# A minibinder against an Apea-like HEPN domain protein

An arginine stood at the start of a short strand near the target's C-terminus, beside a helical surface rich in aromatic and aliphatic side chains. The target was an Apea-like HEPN domain-containing protein from Pseudomonadota, possibly a single domain of it, and the binder was a 76-residue miniprotein.

Target sequence: MPLQRDDDVVRGLGFVTLYAAYLEEQVDDLLFMLQSIESFTESEQRWPTSQKIEKAKRLVLELVFEYRDALLAGLDESKRLLDWRNEVIHGRIYANFDRPNTLKSGRSNTPDRVVKPDELYDLADNLAEARLALYRPMIFQIPRSMQVIQ

Starting binder: GKIVSVTVFLRPADAPPDAGEEDFTPDQLEKAFKVLLALYRELDKAKTLDDVKAAIDKATEAFKANGFVVDIPLTQ

Every structure and effect described here came from computational prediction, not measurement.

In the starting model, the binder's first strand paired with target Arg144 to Val148. Its first helix lay across target Phe32, Tyr135 and Ile139, and the intervening loop reached target Tyr67 and Phe140. Each trial mutated the running best, initially the starting binder.

## The paired strand and the helix face

Trial 1 combined Val4→Pro, Arg41→Val and Leu43→Met. Val4 had made a backbone hydrogen bond with target Met146 and rested against Met146 and Val148. Arg41 had touched target Phe32, and Leu43 target Arg144 and Met146. The substitutions greatly reduced predicted affinity. The binder shifted, none of the new residues held a steady contact, and backbone bonds to target Arg144 and Val148 disappeared. Proline lacks the amide hydrogen used in strand pairing, a likely contributor, though its effect was not isolated.

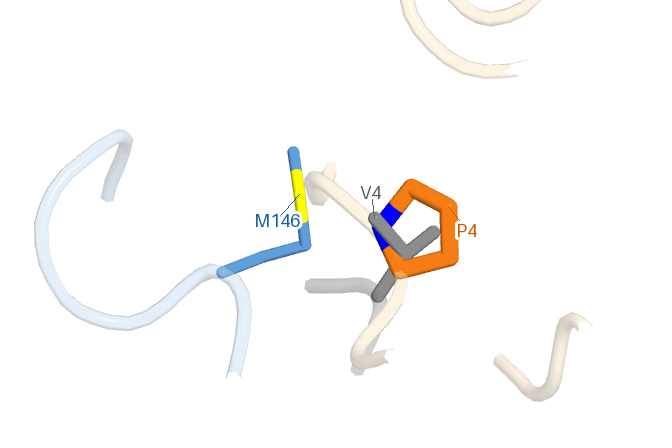
Val4→Pro near target Met146, with the old binder laid onto the new pose, the old side chain gray, the new one orange and the target blue. Only one of the repeated predictions is pictured each time, with dashes for its possible hydrogen bonds; a bond that most other predictions lack is treated as absent in the text.

Trial 2 made Leu29→Trp and Glu30→Met. Leu29 had sat against target Tyr135, Arg136 and Ile139, while Glu30 had grazed target Arg131 and Tyr135. With both applied, modelled binding went down. Trp29 kept the leucine's partners and added target Phe140, and Met30 only brushed target Tyr135. The indole may have fitted less comfortably despite its reach, but the contacts did not explain the decline.

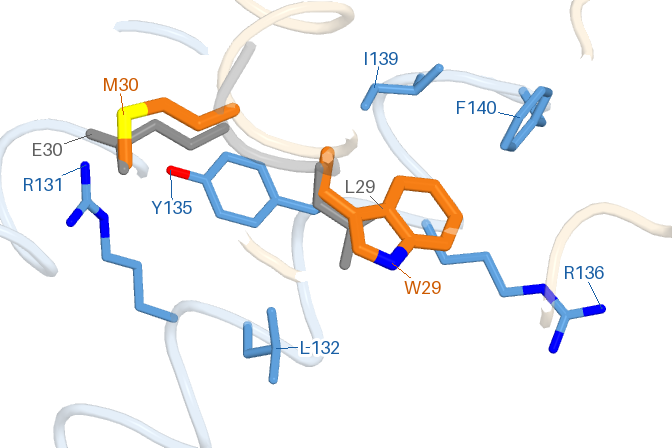
Leu29→Trp and Glu30→Met with target Arg131, Tyr135, Arg136, Ile139 and Phe140.

Trial 3 introduced Phe33→Tyr and Leu37→Tyr. Binder Phe33 had occupied a pocket formed by target Gln26, Asp29, Met33, Tyr135, Met138 and Ile139, and Leu37 had lain against target Asp29 and Phe32. For this pair, predicted binding was much lower. The binder could not be placed reliably. Burying hydroxyl groups is costly without well-positioned partners, which may have mattered at either site.

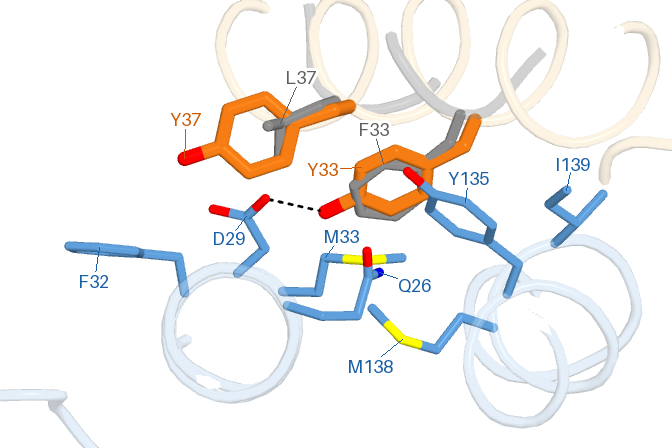
Phe33→Tyr and Leu37→Tyr with target Gln26, Asp29, Phe32, Met33 and Tyr135.

Trial 4 paired Val4→Glu with Asp44→Leu, replacing the valine beside target Met146 and Val148 and the aspartate that formed a salt bridge with target Arg144. The substitutions were roughly neutral for predicted affinity and were not kept. Glu4 only skimmed the target strand, and backbone bonds were lost along with the salt bridge. Meanwhile Leu44 met target Phe32, Leu36 reached target Pro143, and Leu43 reached target Val148. The added nonpolar packing may have offset the losses.

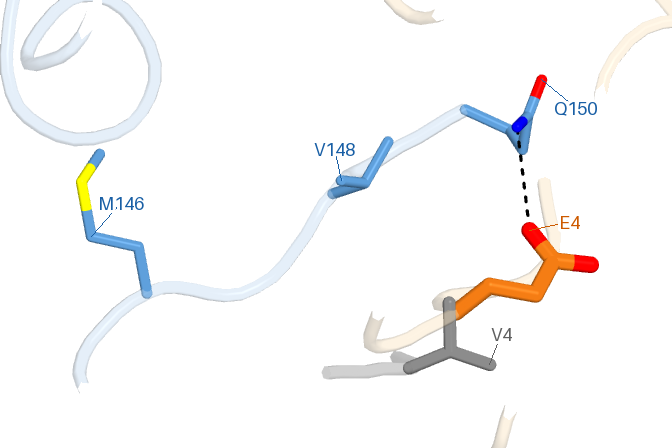
Val4→Glu with target Met146, Val148 and Gln150.

Trial 5 made Ile3→Ser and Phe33→Glu. Ile3 had lightly touched target Met146 and Gln147, and Phe33 had filled the pocket between the target's helices. When these were applied, expected binding fell steeply. No dependable arrangement of the complex emerged. A plausible cause was putting a carboxylate among nonpolar side chains and near the like charge of target Asp29.

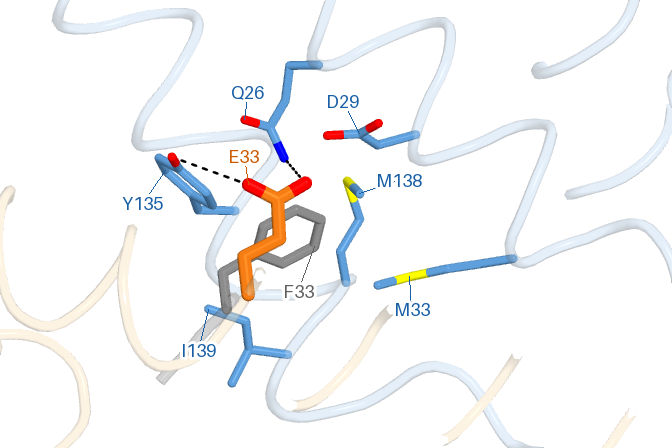
Phe33→Glu with target Gln26, Asp29, Met33, Tyr135, Met138 and Ile139.

Trial 6 brought Leu29→Ile and Ala32→Met to the helix. Leu29 had contacted target Tyr135, Arg136 and Ile139, and Ala32 had just reached Ile139. For these mutations, computed binding was far lower. Ile29 added target Leu132, and Met32 pressed against target Ile139 and Phe140. However, the strand slipped out of register, with binder Val4 bonding to target Val148 instead of Met146. Altered bulk beneath the helix may have disturbed the pairing further away.

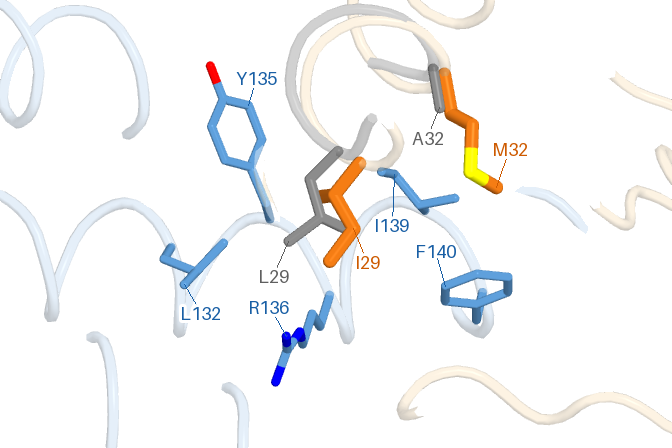
Leu29→Ile and Ala32→Met with target Leu132, Tyr135, Arg136, Ile139 and Phe140.

Trial 7 combined Phe33→Arg, at the pocket, with Leu49→Asn in the second helix, where leucine had grazed target Val148 to Gln150. The substitutions sharply reduced modelled affinity. Arg33 formed a salt bridge with target Asp29 and leaned on Tyr135, but lay near the positive charge of target Arg131. Asn49 made no lasting contact. The salt bridge apparently could not repay the lost aromatic packing and possible repulsion.

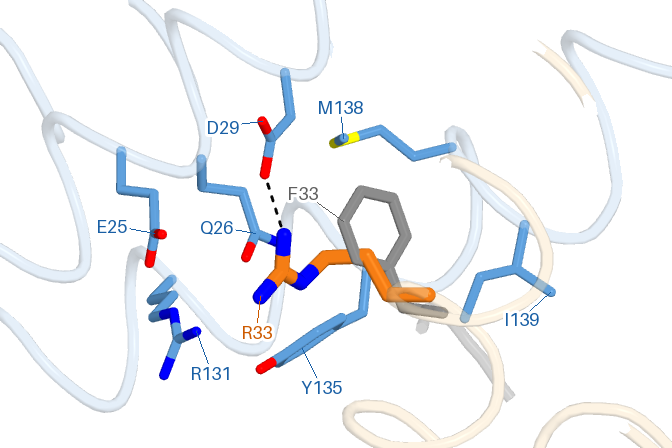
Phe33→Arg with target Glu25, Gln26, Asp29, Arg131 and Tyr135.

Trial 8 made Leu10→Trp, Glu22→Trp and Tyr40→Phe. Leu10 had brushed target Ile139 and Phe140, and Glu22 target Arg136. Tyr40 had rested on target Phe32, Met33 and Arg144 and hydrogen-bonded to the backbone of Ile142. With all three applied, predicted binding dropped greatly. The model gave no trustworthy placement, so crowding by the tryptophans could not be distinguished from loss of the hydroxyl. The starting binder remained the running best.

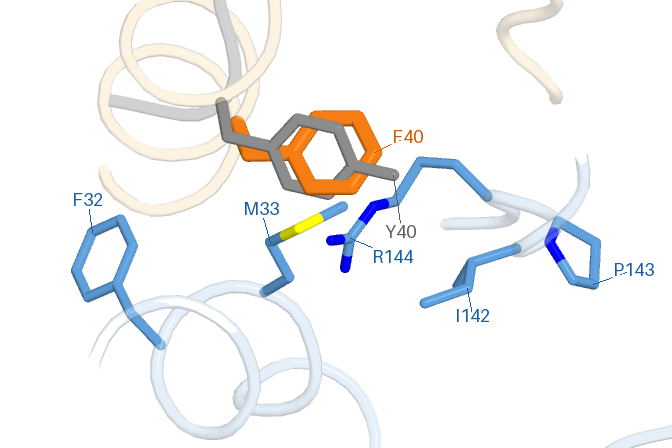
Tyr40→Phe with target Phe32, Met33, Ile142, Pro143 and Arg144.

## Along the strand and around the pocket

Trial 9 paired Ser5→Thr with Glu30→Met. Ser5 had made only glancing contact with target Pro143 to Ser145, as had Glu30 with target Arg131 and Tyr135. For this pair, predicted binding was higher, and the variant became the running best. Thr5 nestled against target Pro143 and hydrogen-bonded to Ser145, while Met30 settled on target Tyr135. Binder Thr7, Val8 and Phe9 all engaged target Gln141, Val8 through a backbone bond, although binder Tyr40 lost its hydrogen bond.

Threonine favors strands and adds a methyl group while keeping a hydroxyl, so it plausibly helped extend the pairing. Met30 had also appeared in the poorer variant of trial 2, suggesting that any benefit from it depended on its company.

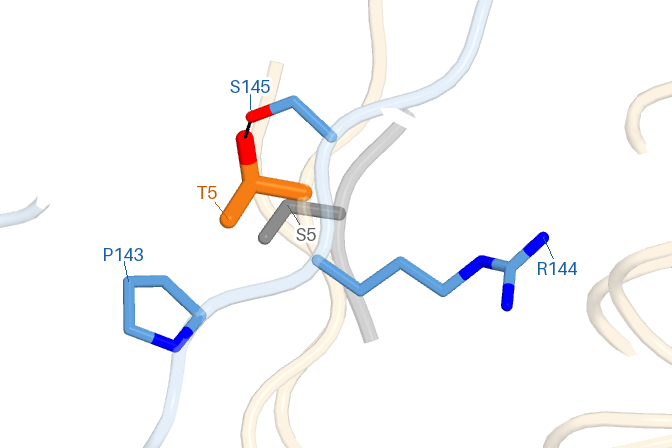
Ser5→Thr with target Pro143, Arg144 and Ser145.

Trial 10 made Phe9→Tyr and Leu10→Phe. Phe9 had lain against target Gln141, and Leu10 had skimmed target Ile139 and Phe140. The substitutions reduced computed affinity. Phe10 engaged those nonpolar residues more fully, but Tyr9 lost hold of Gln141, the binder moved, and the strand slipped as in trial 6. In both trials, added bulk against target Ile139 and Phe140 may have displaced the binder.

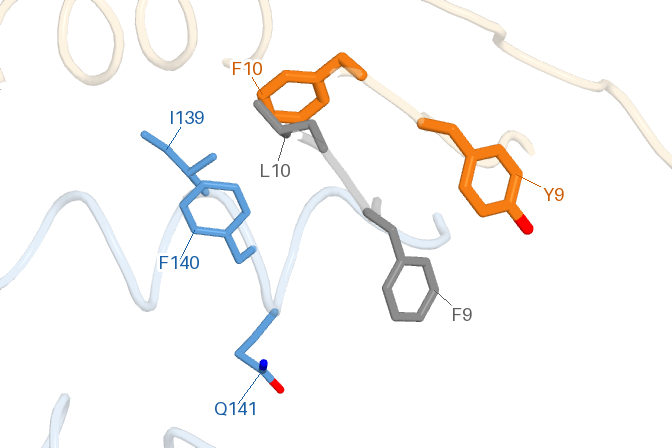
Leu10→Phe and Phe9→Tyr with target Ile139, Phe140 and Gln141.

Trial 11 combined Leu10→Phe with Phe33→Asn, replacing the leucine bordering target Ile139 and Phe140 and the ring inside the pocket. With these applied, modelled binding went far down. No reliable complex was obtained. Asparagine was probably too small and polar for the pocket, though Phe10 may have shared the blame.

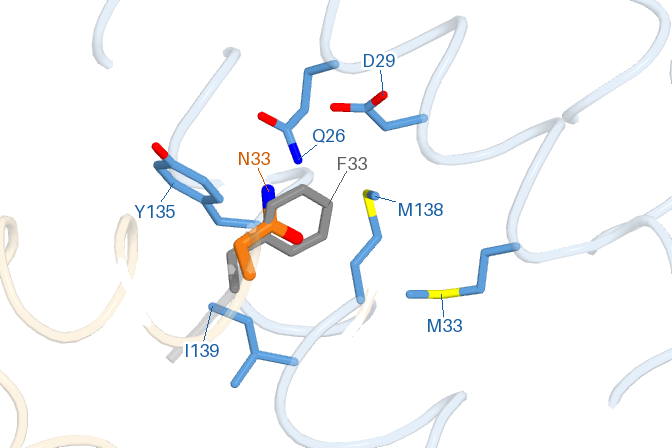
Phe33→Asn with target Gln26, Asp29, Met33, Tyr135, Met138 and Ile139.

Trial 12 introduced Lys2→Ile and Leu37→Phe. Lys2 had paired with the backbone of target Val148 and touched Gln150, and Leu37 had covered target Asp29, Phe32 and Met33. For these mutations, expected binding was about steady, and the running best stood. Ile2 kept the lysine's contacts and added packing against Val148, while Phe37 kept the leucine's partners. Small gains and losses elsewhere seemed to balance, suggesting that both positions tolerated these nonpolar replacements.

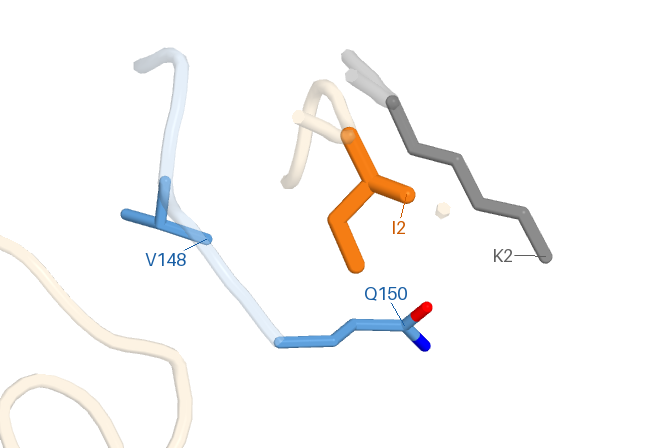
Lys2→Ile with target Val148 and Gln150.

## The loops and their neighboring strand and helix

Trial 13 made Glu21→Ala, Glu22→Lys and Thr48→Ser. Glu21 had lain against target Tyr67, Arg136 and Phe140. Glu22 had grazed target Arg136, and Thr48 target Val148 and Ile149. The substitutions enhanced predicted affinity, and all were carried forward. Ala21 stayed against Tyr67 and Phe140, and its backbone gained a hydrogen bond to Tyr67, while Lys22 and Ser48 remained marginal. Removing a carboxylate from beside the aromatic rings may have helped, but no mutation was tested alone.

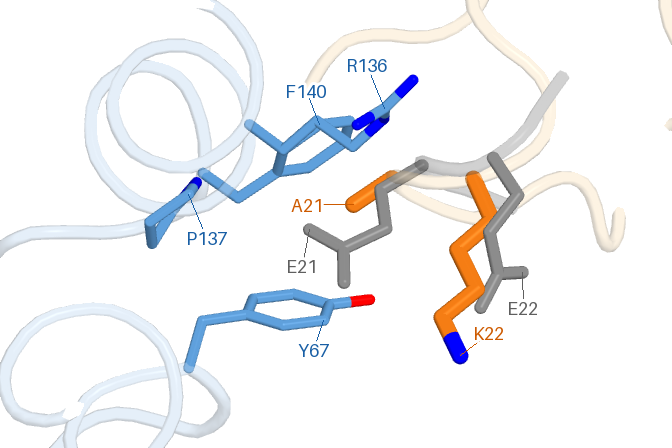
Glu21→Ala and Glu22→Lys with target Tyr67, Arg136, Pro137 and Phe140.

Trial 14 paired Phe9→His with Gln76→Glu. Phe9 had rested on target Gln141, and the terminal Gln76 had no regular partner. When both were applied, computed binding went down. His9 still touched Gln141 and added a hydrogen bond to it, while Glu76 stayed unengaged. The contacts gave no clear explanation, although a polar ring may cost more to remove from water.

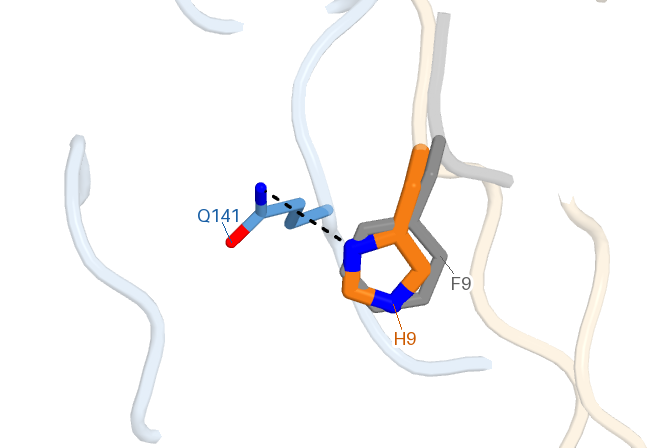
Phe9→His with target Gln141.

Trial 15 made Thr7→Ser and Asp44→Tyr. Thr7 had touched target Gln141. In the running best, Asp44 had contacted target Phe32, hydrogen-bonded to Gln35 and formed the salt bridge with Arg144. For this pair, predicted binding was much lower. Tyr44 lay against Phe32 and Gln35 without those polar bonds. Binder Ser7, Val8 and Phe9 lost their contacts with target Gln141, and Thr5 came away from target Pro143. Because trial 4 had lost the salt bridge at little net cost, the loosened strand or the tyrosine's bulk seemed the likelier cause.

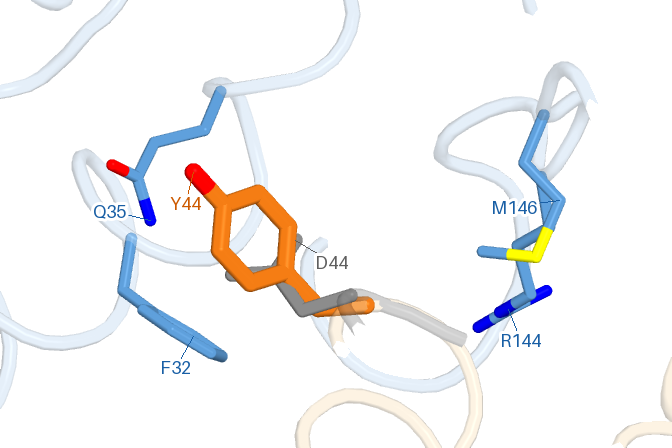
Asp44→Tyr with target Phe32, Gln35, Arg144 and Met146.

Trial 16 combined Leu29→Phe and Phe33→Tyr, changing the leucine on target Tyr135, Arg136 and Ile139 together with the pocket residue. The substitutions greatly reduced modelled affinity. Phe29 added target Phe140. Tyr33 hydrogen-bonded to target Gln26 and Asp29 but lost target Met33, and packing thinned elsewhere at target Phe32, Pro143 and Arg144. The hydroxyl may have drawn the ring toward the pocket's polar side, and a larger residue at position 29 may also have unseated the helix.

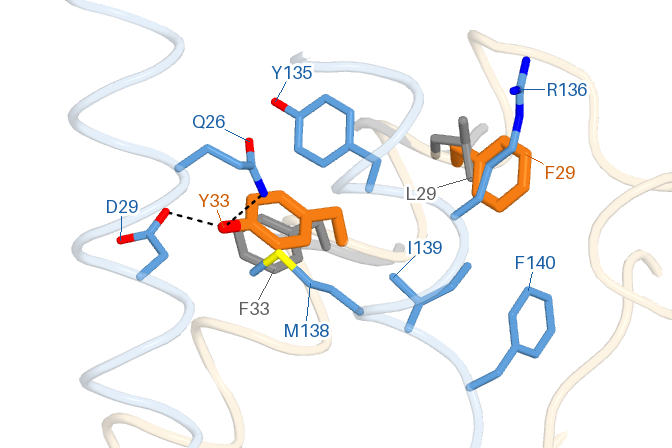
Phe33→Tyr and Leu29→Phe with target Gln26, Asp29, Tyr135, Arg136, Ile139 and Phe140.

Trial 17 made Ala21→Pro and Lys22→Glu. Ala21 had touched target Tyr67 and Phe140, its backbone bonding to the tyrosine, and Lys22 had only brushed target Arg136. With both applied, predicted binding went up, giving a new running best. Pro21 gave up that hydrogen bond but lay against target Tyr67, Arg136 and Phe140, and Glu22 formed a salt bridge with Arg136. The same glutamate had hardly reached Arg136 in the starting binder, so proline may have stiffened the loop and positioned the charge.

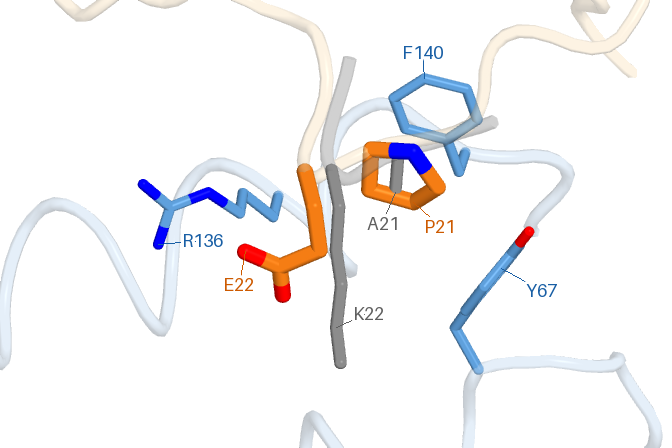
Ala21→Pro and Lys22→Glu with target Tyr67, Arg136 and Phe140.

## The whole interface

The variant from trial 17 was the best overall, with a confidently modelled interface and far better predicted binding than the start. It carried Ser5→Thr, Glu21→Pro, Glu30→Met and Thr48→Ser, with position 22 back at glutamate.

Final binder: GKIVTVTVFLRPADAPPDAGPEDFTPDQLMKAFKVLLALYRELDKAKSLDDVKAAIDKATEAFKANGFVVDIPLTQ

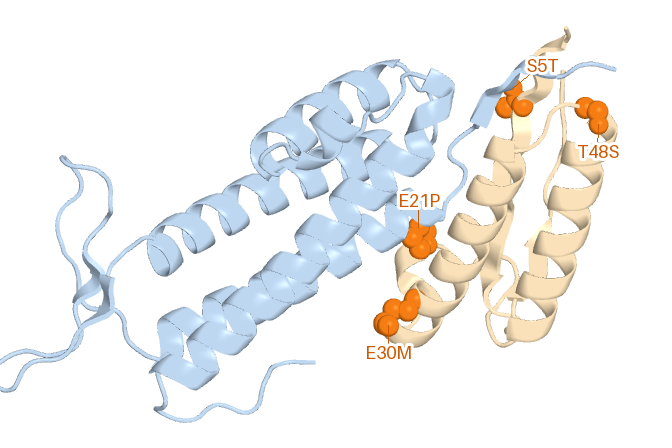
The final complex, with the target pale blue, the binder pale orange and side chains that differ from the start as orange spheres.

The predictions favored a binder that combined a nonpolar helix face with a strand held in register. On the helix, they preferred phenylalanine at position 33: every variant with tyrosine, asparagine or a charged residue there fared far worse, although each carried another mutation. Leu29 and Met30 covered target Tyr135, leucine or phenylalanine at position 37 covered target Phe32 and Met33, and binder Tyr40 and Asp44 met target Arg144.

On the strand, the favored design paired the backbones of binder positions 2, 4, 6 and 8 with the target, placed Thr5 beside target Pro143 and Ser145, and set Thr7 and Phe9 against target Gln141. In the loop, the predictions favored a compact nonpolar residue at position 21, best as proline followed by a glutamate facing target Arg136.

They disfavored variants with proline at position 4, more polar rings at position 9, replacements for Leu29, Ser7 together with Tyr44, or extra bulk against target Ile139 and Phe140. New local contacts did not improve predicted binding when the strand slipped or the pocket lost its phenylalanine.